A tryptophan on one of the target's helices stands at the centre of this binding site, with a lysine-bearing loop to one side and a C-terminal tail rich in leucine and isoleucine to the other. The target is an Mrr N-terminal domain-containing protein from Bacillales, and the binder is a three-helix miniprotein of 63 residues.

Target sequence: MAVPGYQDFMYPFLKQLENGNEYKLQELYVLLDNHFHLSDKDIVELLPSGKQTLLHNRIGWARTYLSKAGLSKVVSRAVFKITDNGLKVLADTSVTRIDTKFLSKYQSFNDFVKKIQLINL

Starting binder: MSLEEVAQALVGRAMEELSPSEFEVFLRYYPRFLRERKPSSAEAVLRDFEEAKALALRLADPD

Here is the predicted structure of the unmutated complex.
Amino acid sequence: MAVPGYQDFMYPFLKQLENGNEYKLQELYVLLDNHFHLSDKDIVELLPSGKQTLLHNRIGWARTYLSKAGLSKVVSRAVFKITDNGLKVLADTSVTRIDTKFLSKYQSFNDFVKKIQLINL
Amino acid sequence: MSLEEVAQALVGRAMEELSPSEFEVFLRYYPRFLRERKPSSAEAVLRDFEEAKALALRLADPD
Repeated sequence: MAVPGYQDFMYPFLKQLENGNEYKLQELYVLLDNHFHLSDKDIVELLPSGKQTLLHNRIGWARTYLSKAGLSKVVSRAVFKITDNGLKVLADTSVTRIDTKFLSKYQSFNDFVKKIQLINL
Repeated sequence: MSLEEVAQALVGRAMEELSPSEFEVFLRYYPRFLRERKPSSAEAVLRDFEEAKALALRLADPD
């Protein structure tokens, strides 16, 4: 199985935070690596720079998007917790996947997306 | 494909290849390069992209 895209990590990442506790990034890496039953080859695959695995980079992007949407927050360096909006998302039993279409309802996420689309050039 | 579309596609490639911290540095430089240098060819747009990516890899703090 190929490494999932960052959108596939967003719901599982947020779900790990649902108890309101603070989690270190390294803890979330371990928990999410196991979530998808990835092969050893997929787990060790590196970005072109060689500085980080593709897997951990995609988890980092999932975290970043959730934070930009206001569903999670950074409490200190590499430590995260859920926000009230994140809890509301998880309380909605009709929500089983978070993707960028879902996040587009949050203005702070839309503001972030505009910055990466170069529309202010 | 316009130069703006080429640049936007390269921003997408940067996201695939860079961490969030590295990408933040990339966005500090790449839009500025495009605005100030006003590249007039796809080759020049790509050259600016490679320079911004190299800066991001060198200057970014660890995530």

All structures and effects on binding here are a prediction model's guesses, presumably reasonable but not measured. Every swap is made in the binder, and each variant is built on and compared with the best design so far.

Binder L27, in helix 2, rests against target I116. Is L27F a predicted gain, a loss or no change?

Result: A gain, and L27F is carried forward. The ring keeps target I116 and also reaches Q117 and L118, probably covering the greasy tail better than leucine can. Elsewhere, binder L34 meets target L118, and binder P62 forms a backbone hydrogen bond to target R77.

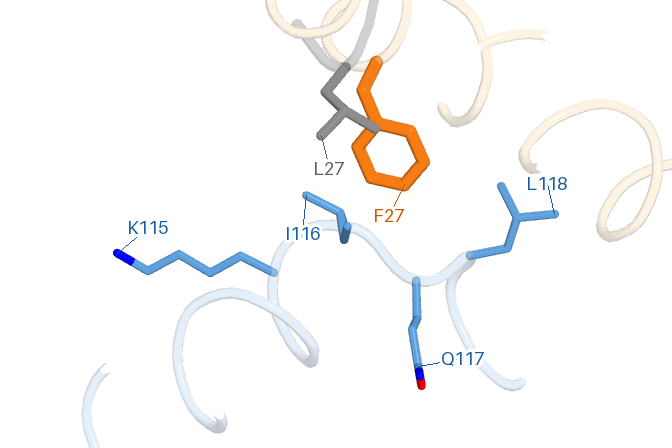
L27F beside target K115, I116, Q117 and L118, with the old side chain gray, the new one orange and target residues blue. Only one of the repeated predictions is pictured each time, with dashes for its possible hydrogen bonds; the text counts only contacts that most of the models share.

Binder Q8 grazes target L118, binder L34 packs against it, and the backbone of binder loop residue S19 hydrogen-bonds to target N57. True or false: Q8D/S19M/L34V is predicted to bind less tightly.

Result: True, far less. M19 lies against target K51 and Q52 without the N57 bond, V34 loses hold of the tail, and binder M15 and L57 each shed a contact. The bulkier loop may sit badly, but no single swap can be blamed.

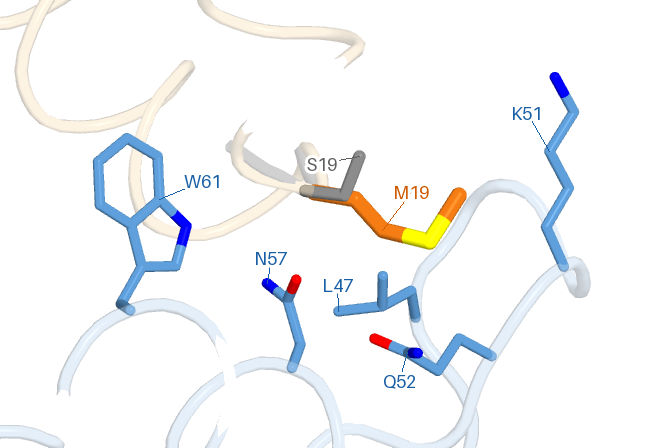
S19M with target L47, K51, Q52, N57 and W61.

Binder E17 touches target P48, and binder L34 touches target L118. In helix 3, binder L57 leans on target S49 and bonds through its backbone to K51. Is binding expected to improve with E17Q/L34F/L57V?

Result: No, it is expected to worsen. Q17 and V57 keep their partners, but F34 finds no steady contact and binder F27 leaves target Q117. A poorer grip on the tail is one plausible cause.

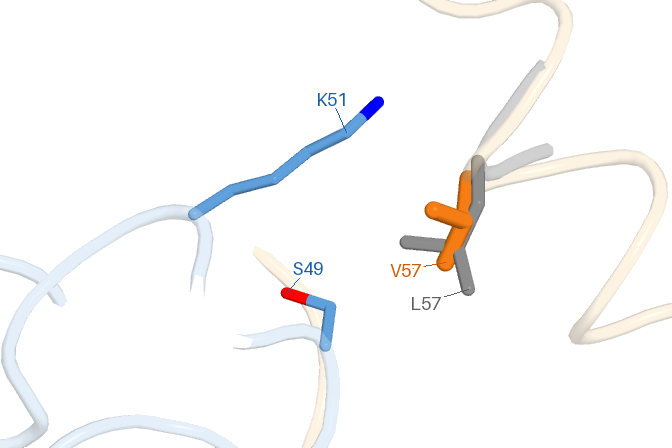
L57V next to target S49 and K51.

Binder V11, in helix 1, packs against target L118, binder E16 only brushes target L47, L54 and N57, and binder F27 spans target I116 to L118. Does V11A/E16R/F27L give a modelled gain, a loss or no change?

Result: A loss. L27 reaches only target I116, A11 just skims I119, and R16 stays peripheral. New contacts elsewhere apparently fail to make up for shrinking two hydrophobic side chains that face the tail.

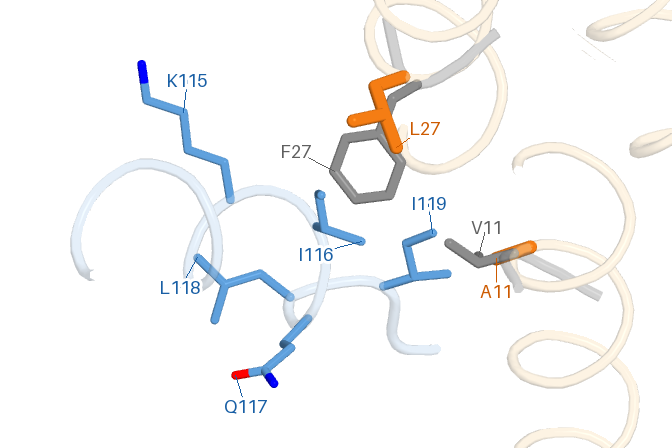
F27L and V11A with target K115 through I119.

Binder E16 sits at the rim, binder E17 meets target P48, and the backbone of binder loop residue L18 bonds to target N57 and W61. True or false: E16Q/E17A/L18M weakens predicted binding.

Result: True, greatly. A17 loses target P48, M18 keeps only the W61 bond, and the salt bridge from binder E22 to target K51 disappears. Binder L57 also leaves target S49, suggesting a looser hold on that whole target loop.

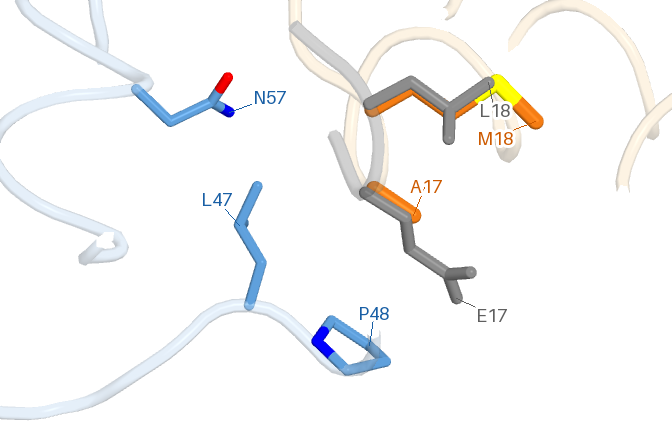
L18M and E17A near target L47, P48 and N57.

Binder P31 contacts target L118, while binder E16 is marginal and binder Y30 and L46 have no steady partner. Does E16R/Y30F/P31R/L46E bind better in the model?

Result: No, about the same, so it is not kept. R31 still contacts target L118, F30 brushes it, R16 stays marginal and E46 stays clear, while binder F27 loses target Q117. The interface may simply change too little to matter.

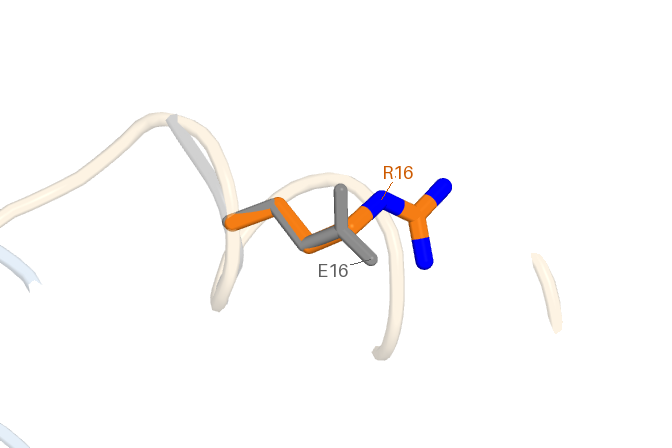
E16R, with no target residue close enough to draw.

Binder M15, in helix 1, nestles against target W61, Y65 and I116, its backbone bonded to W61. Is M15L a computed gain, a loss or no change?

Result: No change, and M15 stays. Leucine gives up target Y65 but preserves the rest, which suggests that the Y65 contact is dispensable.

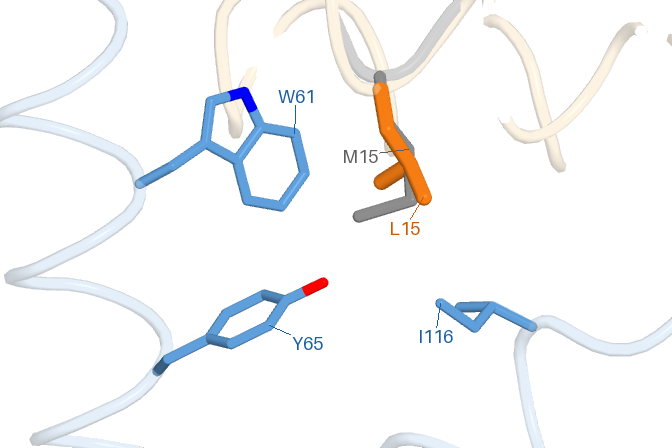
M15L among target W61, Y65 and I116.

Binder E16 lies at the edge, while binder L18 and L57 make backbone bonds, the first to target N57 and W61, the second to K51. True or false: E16Q/L18E/L57P is expected to bind less tightly.

Result: True, by a wide margin. The model cannot place this variant reliably, so there are no contacts to read. A charge replacing leucine may disturb the binder's loop, and proline may distort helix 3.

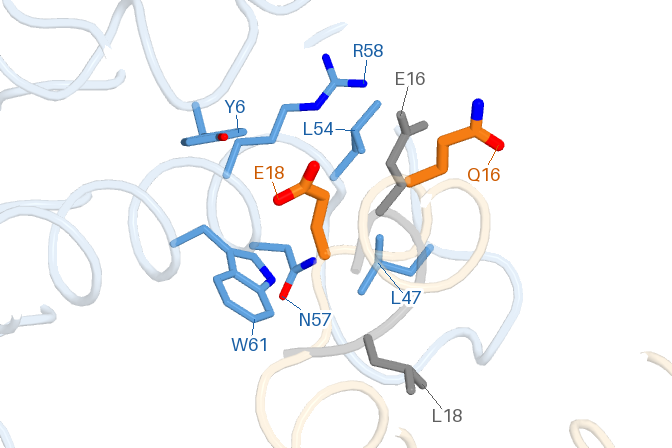
L18E and E16Q laid onto the earlier design's pose, with target Y6, L47, L54, N57, R58 and W61.

Binder M15 and F23, the latter in helix 2, both press on target W61 and I116, and binder P31 touches target L118. Does predicted binding improve with M15L/F23Y/P31R?

Result: Yes, and all three swaps are carried forward. Y23 keeps the ring's packing and adds a hydrogen bond to the backbone of target I116. Binder L15 and Q8 now engage target Q117, binder V11 and F27 reach target I119, and R31 only skims the tail. Since M15L and P31R appear earlier in neutral variants, the tyrosine hydroxyl is the likeliest contributor, though it is not tested alone.

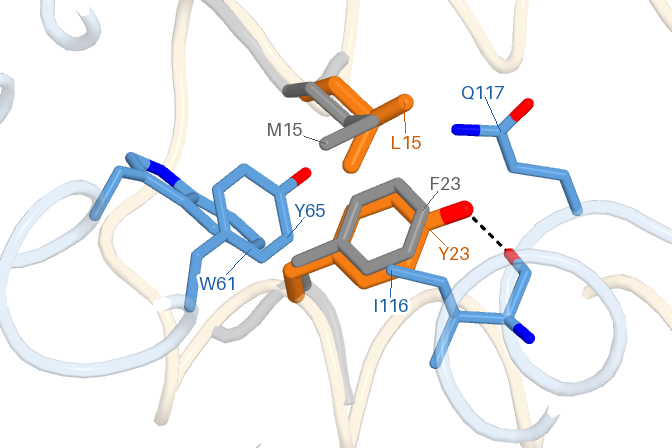
M15L and F23Y with target W61, Y65, I116 and Q117.

Binder E16 grazes target L47 and N57, and binder L46, D48 and K53 in helix 3 make no lasting target contact. Is E16R/L46E/D48N/K53V a predicted gain, a loss or no change?

Result: A gain, making this the best design so far. R16 remains peripheral and the other three remain off the interface. Binder A7 picks up target L121, while binder L18 loses its bond to target N57. These contacts do not explain the improvement.

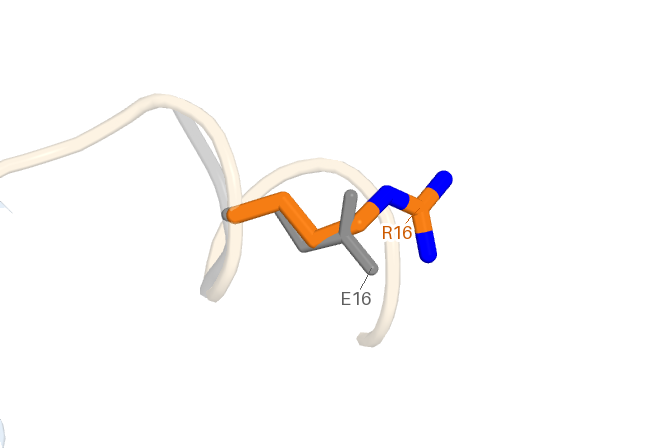
E16R, with no target residue near enough to be shown.

Binder L15 touches target W61 and Q117, and binder F27 covers target I116 to I119. At the target's loop, binder E22 pairs with K51 and binder L57 holds S49 and K51. True or false: L15M/E22Q/F27L/L57A lowers computed affinity.

Result: True, sharply. Neutral Q22 loses the salt bridge, A57 loses the loop, L27 retains only target I116 and M15 only W61. Weakening both flanks together probably accounts for the size of the drop.

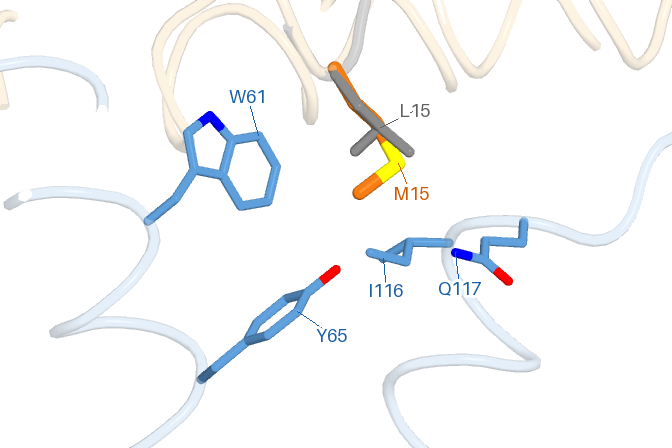
L15M beside target W61, Y65, I116 and Q117.

Binder L3 lightly touches target L121, binder R16 is at the rim, and binder Y23 bonds to the backbone of target I116. Is L3N/R16E/Y23F predicted to bind better?

Result: No, worse. F23 still packs against target W61 and I116 but cannot make the hydrogen bond, N3 is out of contact, and binder Q8 and V11 slip off target I119. This fits a role for the hydroxyl in positioning the tail, although the other swaps may contribute.

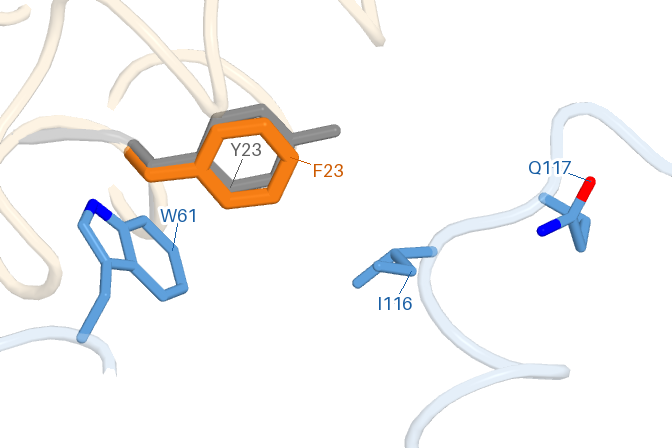
Y23F with target W61, I116 and Q117.

Binder R31, in helix 2, makes glancing contact with target K115, L118 and I119. Is R31K a modelled gain, a loss or no change?

Result: No change, so R31 remains. Lysine skims the same residues, as seems reasonable for a similarly long, positive side chain at the edge of the site.

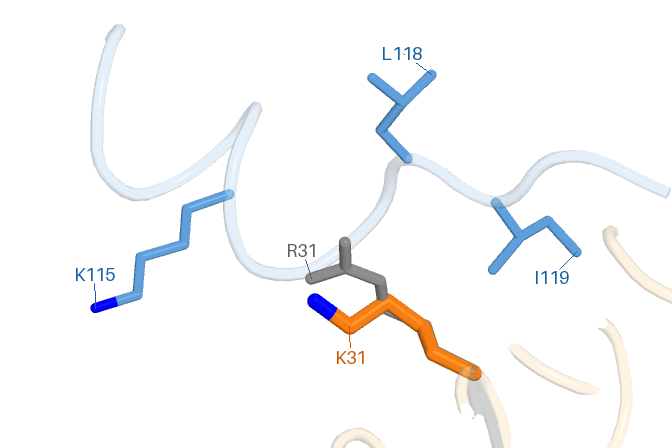
R31K near target K115, L118 and I119.

Binder Q8 bonds to the backbone of target Q117 and lies against I119. Binder L15 and L18 engage target W61, and binder E17 meets target P48. True or false: Q8I/L15M/E17A/L18I binds less tightly in the model.

Result: True, much less. The backbone bonds to target W61 survive, but I8 has no polar side chain to bond with, A17 loses target P48, and binder V11 and F27 leave target I119. The damage is probably shared between tail and loop.

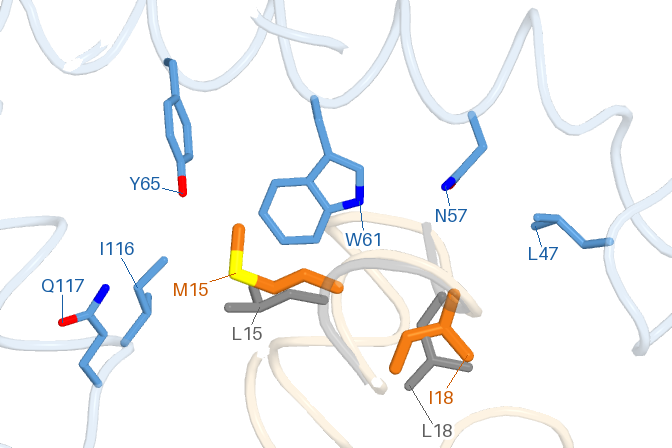
L15M and L18I with target L47, N57, W61, Y65, I116 and Q117.

Binder L3, early in helix 1, only just reaches target L121. Does L3R improve expected binding?

Result: No, it is about the same, and L3 stays. Arginine packs more fully against target L121, but this contact at the very tip of the tail seems to add little.

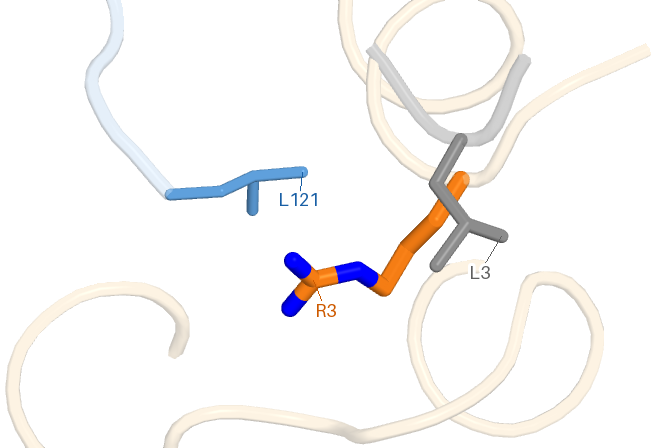
L3R beside target L121.

Binder S19 bonds through its backbone to target N57, binder Y23 holds target W61 and I116, and binder R35 brushes target N120. Is S19A/Y23W/R35Y a predicted gain, a loss or no change?

Result: A large loss. A19 keeps its bond and Y35 has no steady partner. W23 keeps the packing but loses the bond to target I116, and binder Q8 and V11 again leave target I119. The resemblance to the variant containing Y23F points to position 23 without isolating it.

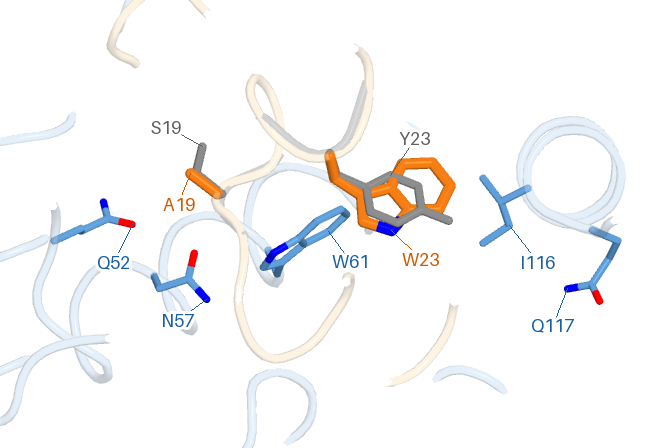
Y23W and S19A with target Q52, N57, W61, I116 and Q117.

Binder P20 begins helix 2 and sits against target G60, W61 and T64. True or false: P20W reduces predicted affinity.

Result: True, severely. Tryptophan reaches target F112 and I116 but gives up G60, and binder A7 loses target L121. Compact proline probably fits close against the target helix and steadies the start of its own, which a bulky ring would do poorly despite touching more residues.

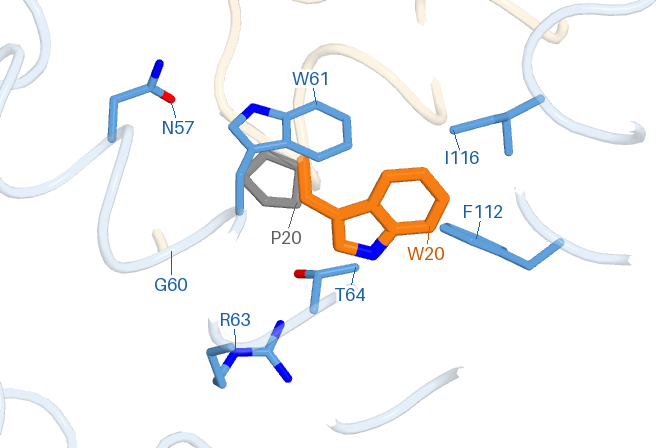
P20W among target N57, G60, W61, R63, T64, F112 and I116.

Binder E17, at the end of helix 1, lies against target P48. Does E17R bind better in the model?

Result: No, worse. R17 loses target P48 and merely grazes L47, while binder F27 loses target L118. The missing packing may be responsible, and a positive charge may also suit the loop bearing target K51 less well.

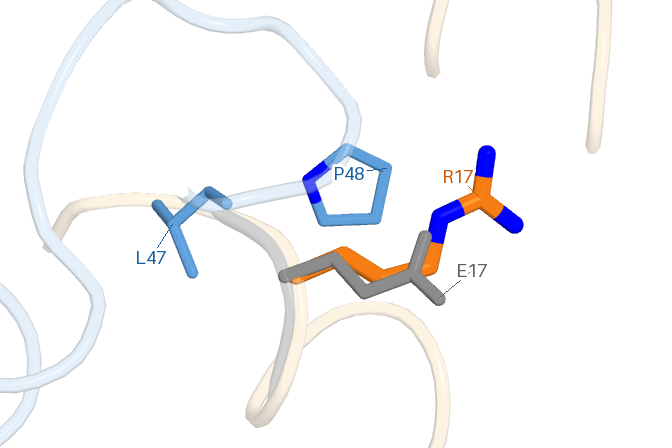
E17R next to target L47 and P48.

The best design overall carries M15L/E16R/F23Y/L27F/P31R/L46E/D48N/K53V. It is predicted to bind far better than the starting binder, and its interface is modelled with confidence.

Final binder: MSLEEVAQALVGRALRELSPSEYEVFFRYYRRFLRERKPSSAEAVERNFEEAVALALRLADPD

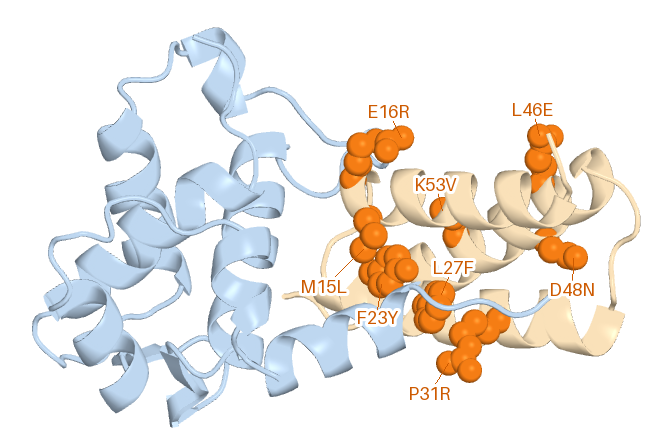
The whole final complex, with the target pale blue, the binder pale orange and side chains that differ from the start as orange spheres.

The predictions favor a binder that surrounds target W61 and holds both flanks. At the centre, they favor leucine or methionine at binder position 15, a compact proline at 20, and a binder loop, L18 and S19, whose backbone bonds to target W61 and N57. Tyrosine appears best of the rings tried at binder position 23, where it packs against target W61 and bonds to the backbone of I116.

Along the target's tail, the clearest preference is for phenylalanine over leucine at binder position 27. Combined swaps also suggest a hydrophobic valine at 11 and a hydrogen-bonding glutamine at 8. At the target's loop, the favored arrangement has binder E17 against target P48, binder E22 paired with target K51, and binder L57 against target S49. Binder positions 3 and 31 tolerate the swaps tried singly, and the benefit of E16R/L46E/D48N/K53V remains unexplained.

The predictions disfavor tryptophan at binder position 20 and arginine at 17. Less certainly, because the swaps come in groups, they argue against shrinking the side chains that face the tail, replacing binder L18, putting proline at 57, or removing the polar groups at 8, 22 and 23.